Designing an antibody Fv against ribosomal protein uL23

The target was bacterial large ribosomal subunit protein uL23: MHPLEVLRRPVVTEKSVLMAEEGKYVFQTHPNANKMQIKEAVTQAFEVTVLKVNTLTMPGKRRRSRQRGGWESRSKAWKKAIVTLAPGERIELFESP

The starting Fv, with heavy (H:) and light (L:) chains each numbered sequentially, was: VH: EVQLVESGGGLIQPGGSLRLSCVVSGFTVSRYNISWIRQAPGKGLEWVSVIQADGKLSYADSVKGRFTISRDSSQNTLYLQMNSLRAEDTAVYYCARLSSMSSAWGQGTLVTVSS VL: DIQMTQSPSPLSASVGDRVTITCQASQDIGTALNWYQQKPGKAPKLLIHDASKLKAGVPSRFSGSGSGTDFTFTISSLQPEDIATYYCQQLYSRSRTFGGGTKVEIK

Predicted structure:
């Protein structure tokens, strides 16, 4: 899998911005990417030292159905990666290499 | 064309002070971790100090309390203020931008501490 | 600070020999380790990053391996231009300490 196909987008929320101050960066990744592929992609894309990658599968958001009876639909599940960098290294979420 | 150019080295007596400068081009000094690293004649590399992009500082135990790293973003320059110099501080001093995939080093500036 | 212990030092070998240099960290640093080559009178040059990843333009006779605390740098077939001192450096902590260096000489 090409490194550019591994990382889909940064996850930018109030919480993820605070995590970045501690050298932790949150991405949406390709669902089939493993921790090593994610580490390699981040290292190559941003020229940073990755100490750790944590991944989890996030459930899709629930959406109200117009149909009665408690029907719910969910958007697709997605993979979240939390990437920990060496001290003082950073990723600027609005800039590309 | 990343470049780092050190200056300010020279001969100084023990107990004296010097300020080293590192003028950087090709990148902004405040956006990267930049280190001072020294090498005594015929000896190995010794990490001295770092200023991180976020402004956090660290020093080797051998220089804590005597050396101060700083930067001036308007001049794109890194500094090392060296006080209470000792004979064992004699070395070539490099400034360097070191990352997992790249290294950029200056040419070094010699500091000699001798009576 | 994380202490980096490097061996052997010095090392003499013949052209064509396989050269092995080891580096031991005082704590687990994962793969946050670089290898540098320094020739006399020159600034160090990065050869290998992330313990095993060869920098672009570096000859394939250079390699690195290891994780955790024990790391190995190898020159598969020593060339005359490889005469230099080699250093490991950890990037795990803010105080990015170096190993003591290994001077490689031709017999």
């Amino acid at each position: 899998m090409h490194p550019l196909e591994v990382l889909r987008r940064p996850v930018v929320t109030e919480k993820s911005v605070l995590m970045a101050e501690e050298g932790k960066y949150v991405f949406q990744t390709h669902p089939n990417a493993n921790k090593m592929q994610i580490k390699e992609a981040v290292t190559q894309a941003f020229e940073v030292t990755v100490l750790k990658v944590n991944t989890l599968t996030m459930p899709g958001k629930r959406r109200r159905s117009r149909q009665r009876g408690g029907w719910e639909s969910r958007s697709k599940a997605w993979k979240k990666a939390i990437v920990t960098l060496a001290p003082g290294e950073r990723i600027e979420l609005f800039e590309s290499p | 064309e990343v470049q780092l150019v050190e200056s300010g080295g020279g001969l100084i007596q023990p107990g004296g002070s010097l300020r080293l400068s590192c003028v950087v081009s090709g990148f902004t000094v405040s956006r990267y971790n930049i280190s001072w690293i020294r090498q005594a004649p015929g000896k190995g590399l010794e990490w001295v100090s770092v200023i991180q992009a976020d402004g956090k500082l660290s020093y080797a135990d051998s220089v804590k309390g005597r050396f101060t790293i700083s930067r001036d973003s308007s001049q794109n320059t890194l500094y090392l203020q060296m006080n209470s110099l000792r004979a064992e501080d004699t070395a070539v001093y490099y400034c360097a931008r070191l990352s997992s995939m790249s290294s950029a080093w200056g040419q070094g500036t010699l500091v000699t501490v001798s009576s | 600070d994380i202490q980096m212990t490097q061996s052997p030092s010095p090392l003499s070998a013949s052209v064509g020999d396989r050269v092995t240099i080891t580096c031991q960290a005082s704590q687990d640093i994962g793969t946050a380790l670089n290898w540098y080559q320094q020739k006399p009178g020159k600034a160090p040059k990065l050869l290998i990053h992330d313990a095993s990843k060869l920098k672009a333009g570096v000859p394939s006779r250079f390699s690195g391996s290891g994780s955790g605390t024990d790391f190995t740098f190898t020159i598969s077939s020593l060339q005359p231009e490889d005469i230099a001192t080699y250093y490991c450096q950890q990037l795990y902590s803010r105080s990015r300490t170096f190993g003591g260096g290994t001077k490689v000489e031709i017999k």

All structures and outcomes described here were computed, and none was measured.

The first candidate, L:Asp50→Trp, was worth a look because it was predicted to impair binding severely. In the parent, this CDR-L2 aspartate formed a salt bridge with target Lys39. The candidate could not be placed reliably on the target, so its contacts were unknown. Trading a small, charged partner of the lysine for a bulky neutral ring was a plausible cause, and the starting design remained the parent.

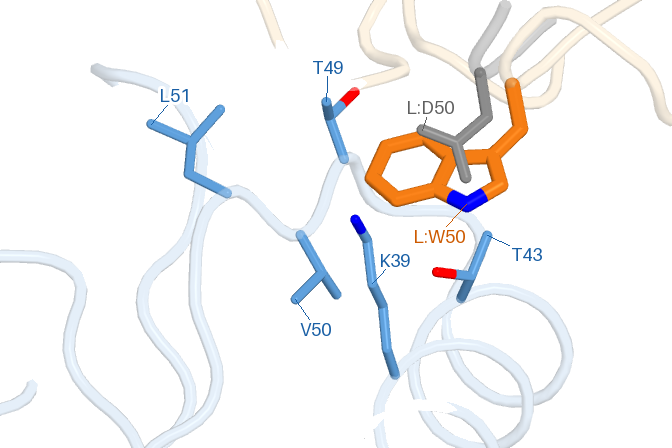
L:Asp50→Trp, with the old side chain in gray, the new one in orange and target residues, including Lys39, Thr43 and Thr49, in blue. Throughout, dashed lines are the polar contacts of just the one model drawn; the description keeps to bonds found in a majority of the models.

Once H:Ser100→Glu was made, the binder was expected to grip about as tightly as the parent. The CDR-H3 serine had hydrogen-bonded to the backbone of target Val48 and Thr49 and rested against Thr49. Glutamate lay against target Thr43 and Thr49 and hydrogen-bonded to Thr49. Those contacts may have offset losses elsewhere: the bond from H:Asn33 to the target Pro87 backbone and the salt bridge from L:Lys53 to target Glu40. Serine was retained.

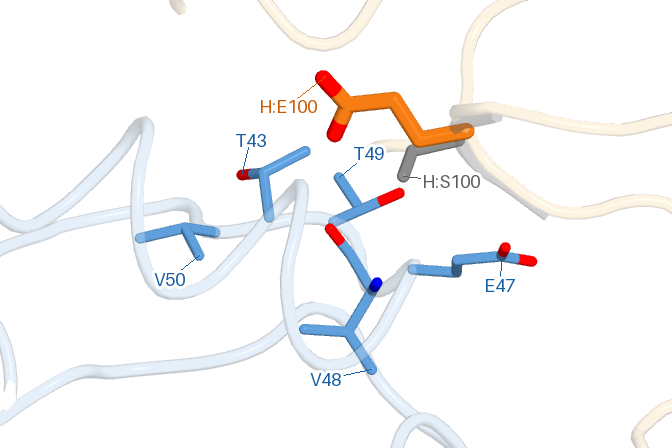
H:Ser100→Glu beside target Thr43, Val48 and Thr49.

For the binder carrying H:Ser99→Val/L:Thr31→Ser, predicted association was favored over the parent. H:Ser99 had only grazed target Glu47 and Thr49, whereas valine packed against Glu47. L:Ser31 preserved the threonine's hydrogen bond to target Lys39, as a hydroxyl-bearing side chain could. The added packing was a plausible source of the gain, but neither replacement was tested alone. Both were carried forward in the new parent.

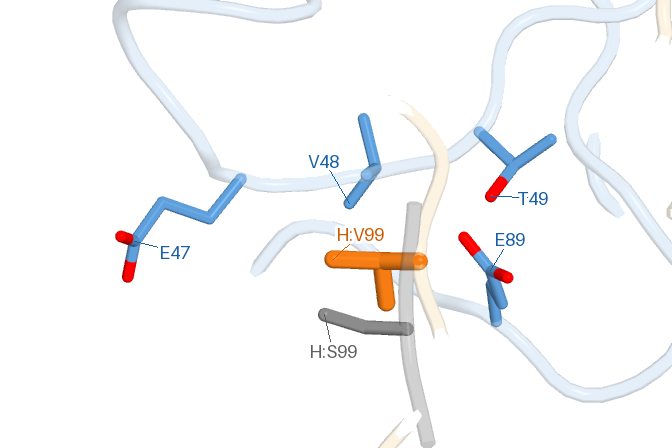
H:Ser99→Val beside target Glu47, Val48, Thr49 and Glu89.

When H:Ala53→Lys was introduced, the prediction was much looser binding. Alanine had sat against target Arg90. Lysine kept that contact and added a hydrogen bond to the arginine's backbone, while H:Tyr32 gained one to target Glu47. However, H:Asn33 lost its hold on target Pro87 and Gly88. A long, positive side chain beside an arginine may have unsettled this patch, and the replacement was dropped.

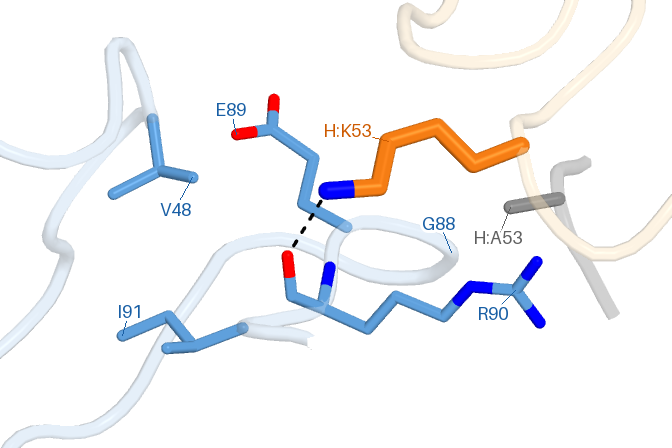
H:Ala53→Lys beside target Gly88, Glu89 and Arg90.

What H:Ser100→Lys/L:Ser93→Arg did to modelled binding was weaken it greatly. In the parent, H:Ser100 lay against target Thr49 and hydrogen-bonded to it through its own backbone, while L:Ser93 only brushed target Pro87. No dependable bound structure emerged. Both replacements added length and positive charge, and their effects could not be separated. Neither was kept.

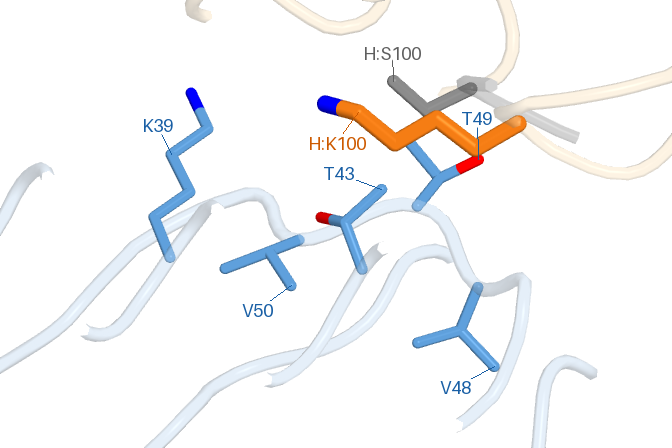
H:Ser100→Lys beside target Lys39, Thr43 and Thr49.

L:Tyr92→Phe merited a look because it left predicted binding about where it was. Either ring at this CDR-L3 position packed against target Leu51, suggesting that the contact relied on the aromatic surface and had little use for the hydroxyl. H:Arg31 also gained packing against target Glu92, with no evident net benefit. The parent kept its tyrosine.

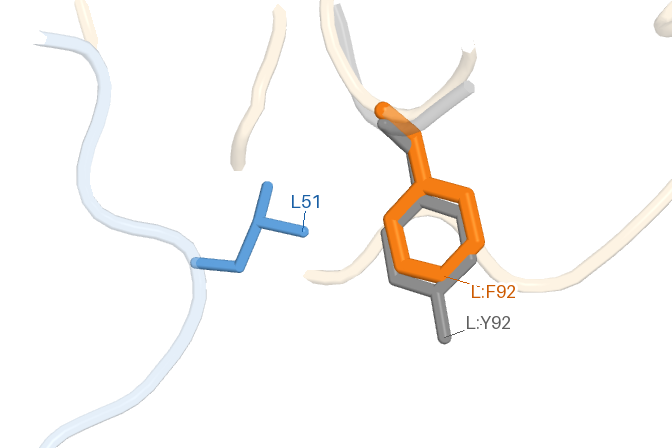
L:Tyr92→Phe beside target Leu51.

Once H:Ser100→Asn/L:Tyr92→Glu was made, the binder was expected to hold the target far more loosely than the parent did. The original residues had contacted target Thr49 and Leu51, respectively, but the candidate's placement was too uncertain to assign new contacts. A carboxylate would be a poor substitute for a ring against leucine, although either replacement could have caused the loss. The pair was discarded.

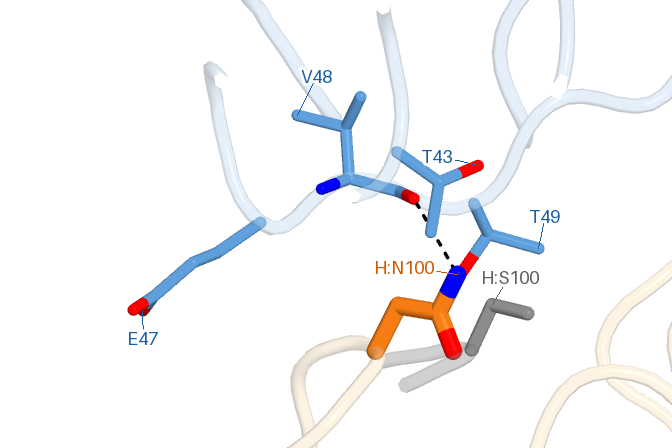
H:Ser100→Asn beside target Thr43, Glu47, Val48 and Thr49.

For the binder carrying L:Ser93→Thr, computed association was on par with the parent. Serine and threonine both made only glancing contact with target Pro87, so the extra methyl group apparently found little to engage. H:Tyr32 gained packing against target Glu47 without shifting the outcome, and the parent was unchanged.

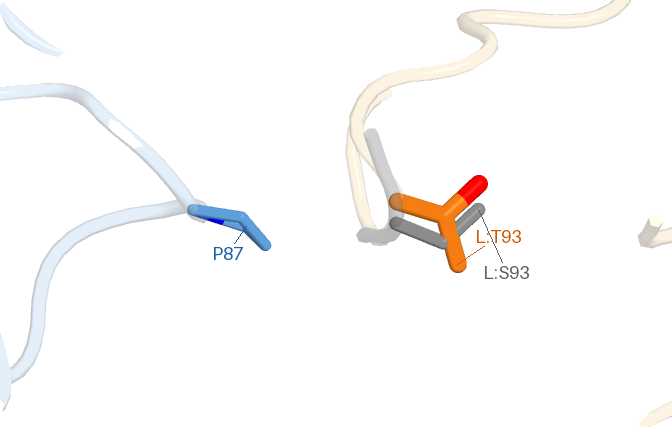
L:Ser93→Thr beside target Pro87.

Introducing L:Gly30→Leu gave tighter predicted binding. The CDR-L1 glycine had made no consistent contact with the target. Leucine reached target Leu51, the residue already met by L:Tyr92, and H:Tyr32 gained packing against target Glu47. Covering more of a nonpolar side chain with another was the likely benefit. This candidate became the parent.

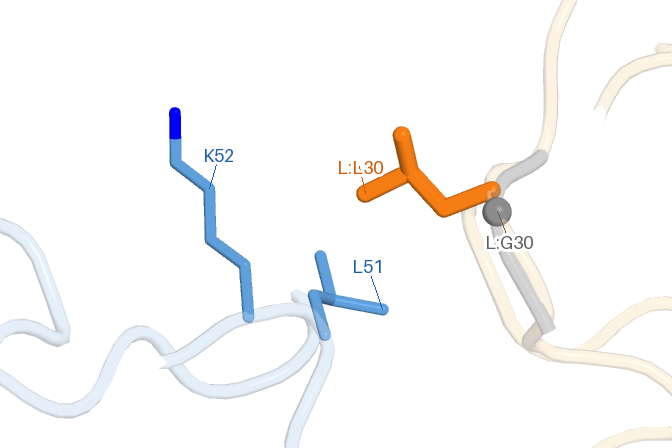
L:Gly30→Leu beside target Leu51 and Lys52.

The effect of L:Ser93→Gln on modelled binding was to weaken it. Despite its greater length, glutamine skimmed target Pro87 just as serine had. Elsewhere, H:Asn33 stopped packing against target Gly88, which may have contributed, but the contacts at the replaced position did not explain the decline. Serine stayed.

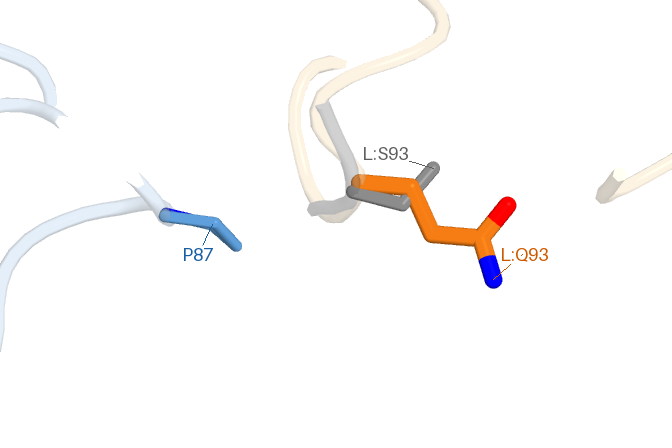
L:Ser93→Gln beside target Pro87.

H:Ser100→Asn/L:Tyr92→Phe was worth examining because it was predicted to impair binding sharply. Phenylalanine maintained the contact with target Leu51. Asparagine lay against target Val48 and Thr49 but lacked the serine's backbone hydrogen bond to Thr49. In addition, L:Leu91 came away from target Thr49, and H:Asn33 lost its bond to the target Pro87 backbone. Since the phenylalanine alone had been neutral in an earlier parent, asparagine was the likelier cause. Neither was adopted.

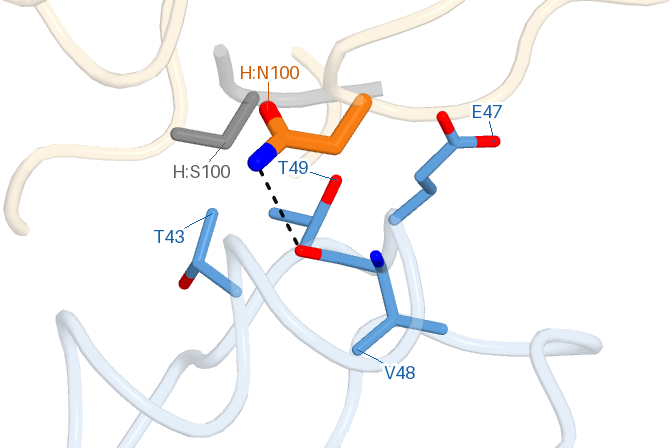
H:Ser100→Asn with target Thr43, Glu47, Val48 and Thr49.

With L:Leu91→Lys in place, the expected grip was far looser than the parent's. Leucine had packed against target Thr49, and lysine did so too while adding a hydrogen bond. However, H:Ser100 exchanged its backbone bond to target Thr49 for contacts with target Val48, L:Ser31 lost its bond to target Lys39, and H:Tyr32 no longer packed against target Glu47. Accommodating a charge here appeared to disturb the surrounding contacts, and leucine was retained.

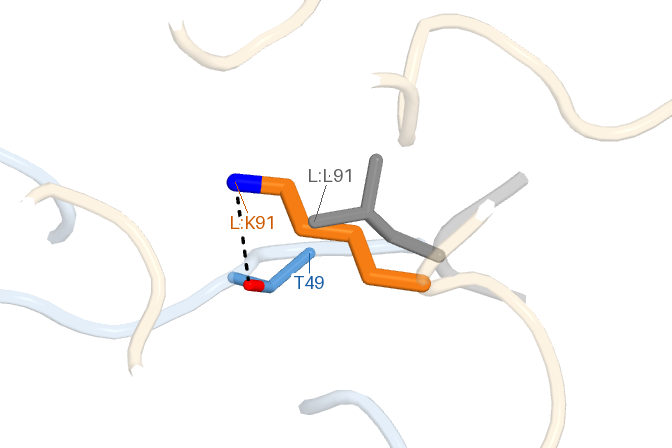
L:Leu91→Lys beside target Thr49.

For the binder carrying H:Ser100→Tyr, predicted association was strongly disfavored relative to the parent. Serine had fitted against target Thr49 with a backbone hydrogen bond, whereas tyrosine yielded no trustworthy arrangement of the complex. A broad, rigid ring may not have fitted where the flexible glutamate had been tolerated. The parent stood.

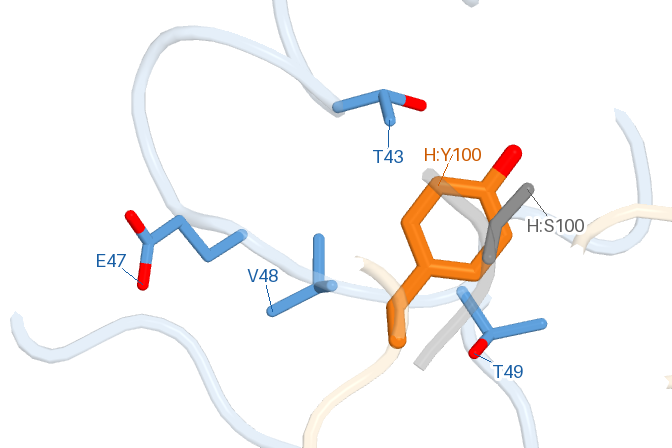
H:Ser100→Tyr beside target Thr43, Glu47, Val48 and Thr49.

When H:Met101→Ala was introduced, the prediction was tighter binding. The CDR-H3 methionine had leaned on Thr43 and Gln44 in a target helix. Alanine scarcely reached either, but neighboring H:Ser102 now packed against target Glu47. Removing bulk may have let the loop settle more favorably, outweighing the direct contact given up. The replacement was carried into the new parent.

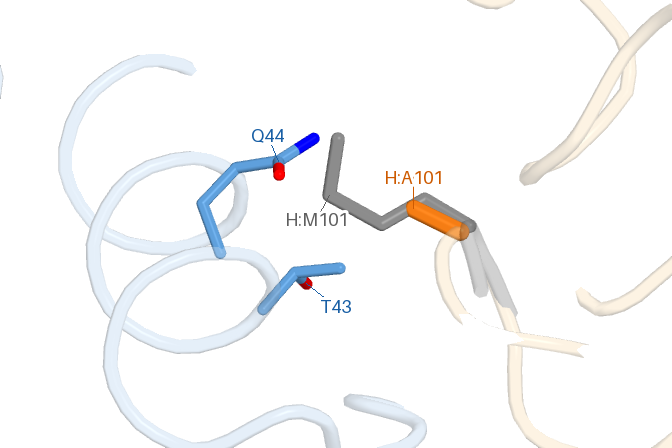
H:Met101→Ala beside target Thr43 and Gln44.

What L:Leu91→Ser did to computed binding was weaken it greatly. In place of leucine's packing against target Thr49, serine made only marginal contact with target Thr49, Ala86 and Pro87, and the binder shifted. H:Tyr32 left target Phe46 and Glu47 for target Arg90. H:Arg31 gained a backbone hydrogen bond to that arginine but also brought like charges close together. Taken with the lysine result, this suggested that nonpolar bulk at L:91 helped hold the binder in position. Leucine stayed.

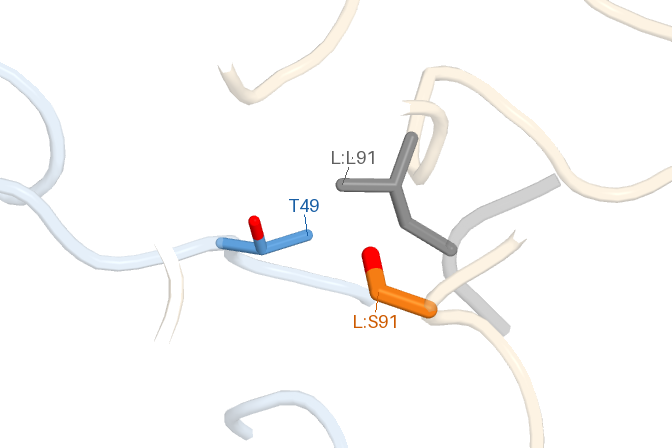
L:Leu91→Ser beside target Thr49.

L:Ser93→Thr/L:Arg96→Trp deserved a look because it was predicted to impair binding heavily. Contact between L:93 and target Pro87 remained faint. L:Arg96 had formed a salt bridge with target Glu89, while tryptophan found no lasting partner. H:Tyr32 also lost its bond to the target Phe46 backbone and its packing against target Glu47. The threonine alone had been neutral in an earlier parent, which pointed to the arginine's replacement as the probable cause. The pair was dropped.

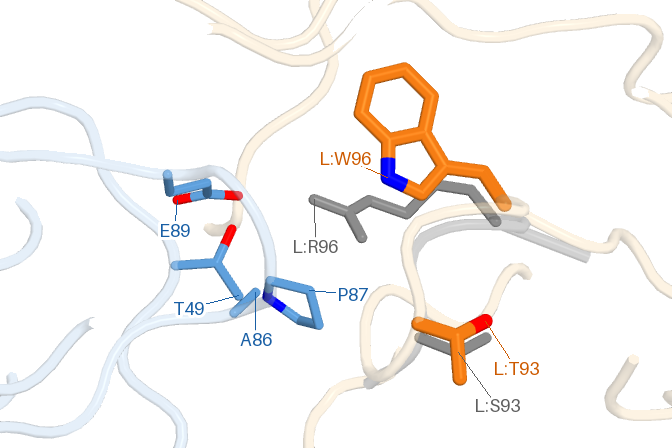
L:Ser93→Thr/L:Arg96→Trp beside target Thr49, Ala86, Pro87 and Glu89.

Once H:Tyr32→Ile/L:Tyr92→Phe was made, the binder was expected to grip more loosely than the parent. H:Tyr32 had hydrogen-bonded to target Glu47 and the target Phe46 backbone while packing against Glu47. Isoleucine, shorter and without a hydroxyl, made no stable contact, whereas L:Phe92 still met target Leu51. H:Gln52 and H:Arg97 gained bonds to the target backbone at Pro87 and Glu47, respectively, but H:Asn33 and H:Ser102 lost their packing. Given the phenylalanine's earlier neutrality, losing H:Tyr32 probably mattered more. Neither replacement was kept.

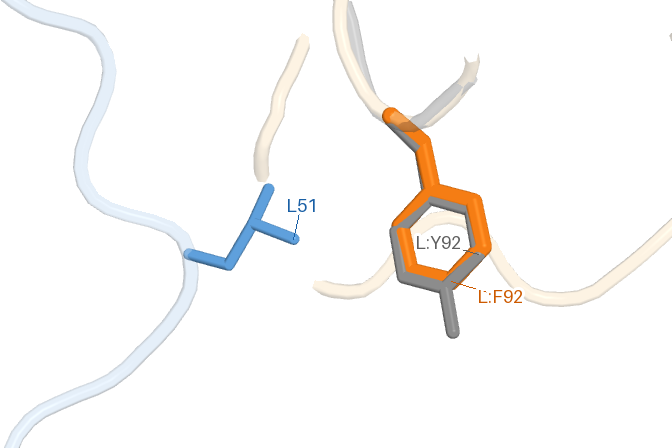
L:Tyr92→Phe with target Leu51.

The best design overall carried H:Ser99→Val/H:Met101→Ala/L:Gly30→Leu/L:Thr31→Ser. It was predicted to bind far better than the starting design, with moderate confidence in the modelled interface.

Its sequence was: VH: EVQLVESGGGLIQPGGSLRLSCVVSGFTVSRYNISWIRQAPGKGLEWVSVIQADGKLSYADSVKGRFTISRDSSQNTLYLQMNSLRAEDTAVYYCARLVSASSAWGQGTLVTVSS VL: DIQMTQSPSPLSASVGDRVTITCQASQDILSALNWYQQKPGKAPKLLIHDASKLKAGVPSRFSGSGSGTDFTFTISSLQPEDIATYYCQQLYSRSRTFGGGTKVEIK

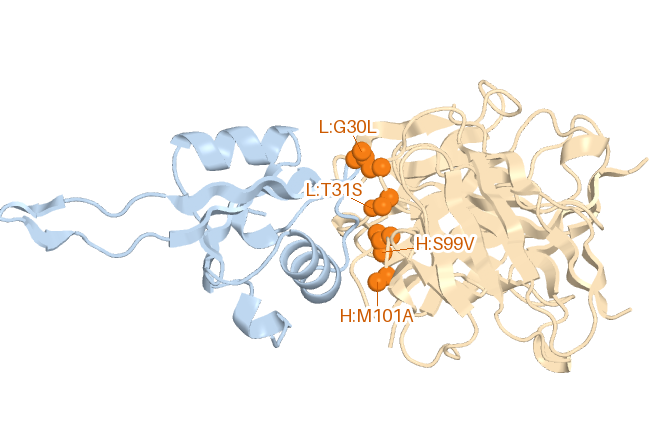
The final complex, with the target in pale blue, the binder in pale orange and side chains that differ from the start as orange spheres.

Taken together, the predictions favored nonpolar packing around target Thr49 and Leu51, with leucine at L:91 and L:30 and an aromatic ring, tyrosine or phenylalanine, at L:92. They also favored keeping complementary charges, namely L:Asp50 opposite target Lys39 and L:Arg96 opposite target Glu89. Salt bridges from H:Arg31 to target Glu92 and from H:Arg97 to target Glu47 appeared in the best design but were never tested by replacement. Its hydrogen bonds joined H:Tyr32 to target Phe46 and Glu47, H:Asn33 to the target Pro87 backbone, L:Ser31 to target Lys39, and the H:Ser100 backbone to target Thr49. In CDR-H3, the predictions favored serine at H:100, with glutamate tolerated, and a small alanine at H:101. Valine at H:99 was supported only together with serine at L:31.

The predictions argued against tryptophan in place of the light-chain salt bridges at L:50 and L:96, lysine at H:53, lysine or serine at L:91, glutamine at L:93 and tyrosine at H:100. Asparagine or lysine at H:100, isoleucine at H:32, glutamate at L:92 and arginine at L:93 were also suspect, though, like the L:96 tryptophan, they were seen only in pairs. A new hydrogen bond did not improve predicted binding when it came at the expense of established contacts.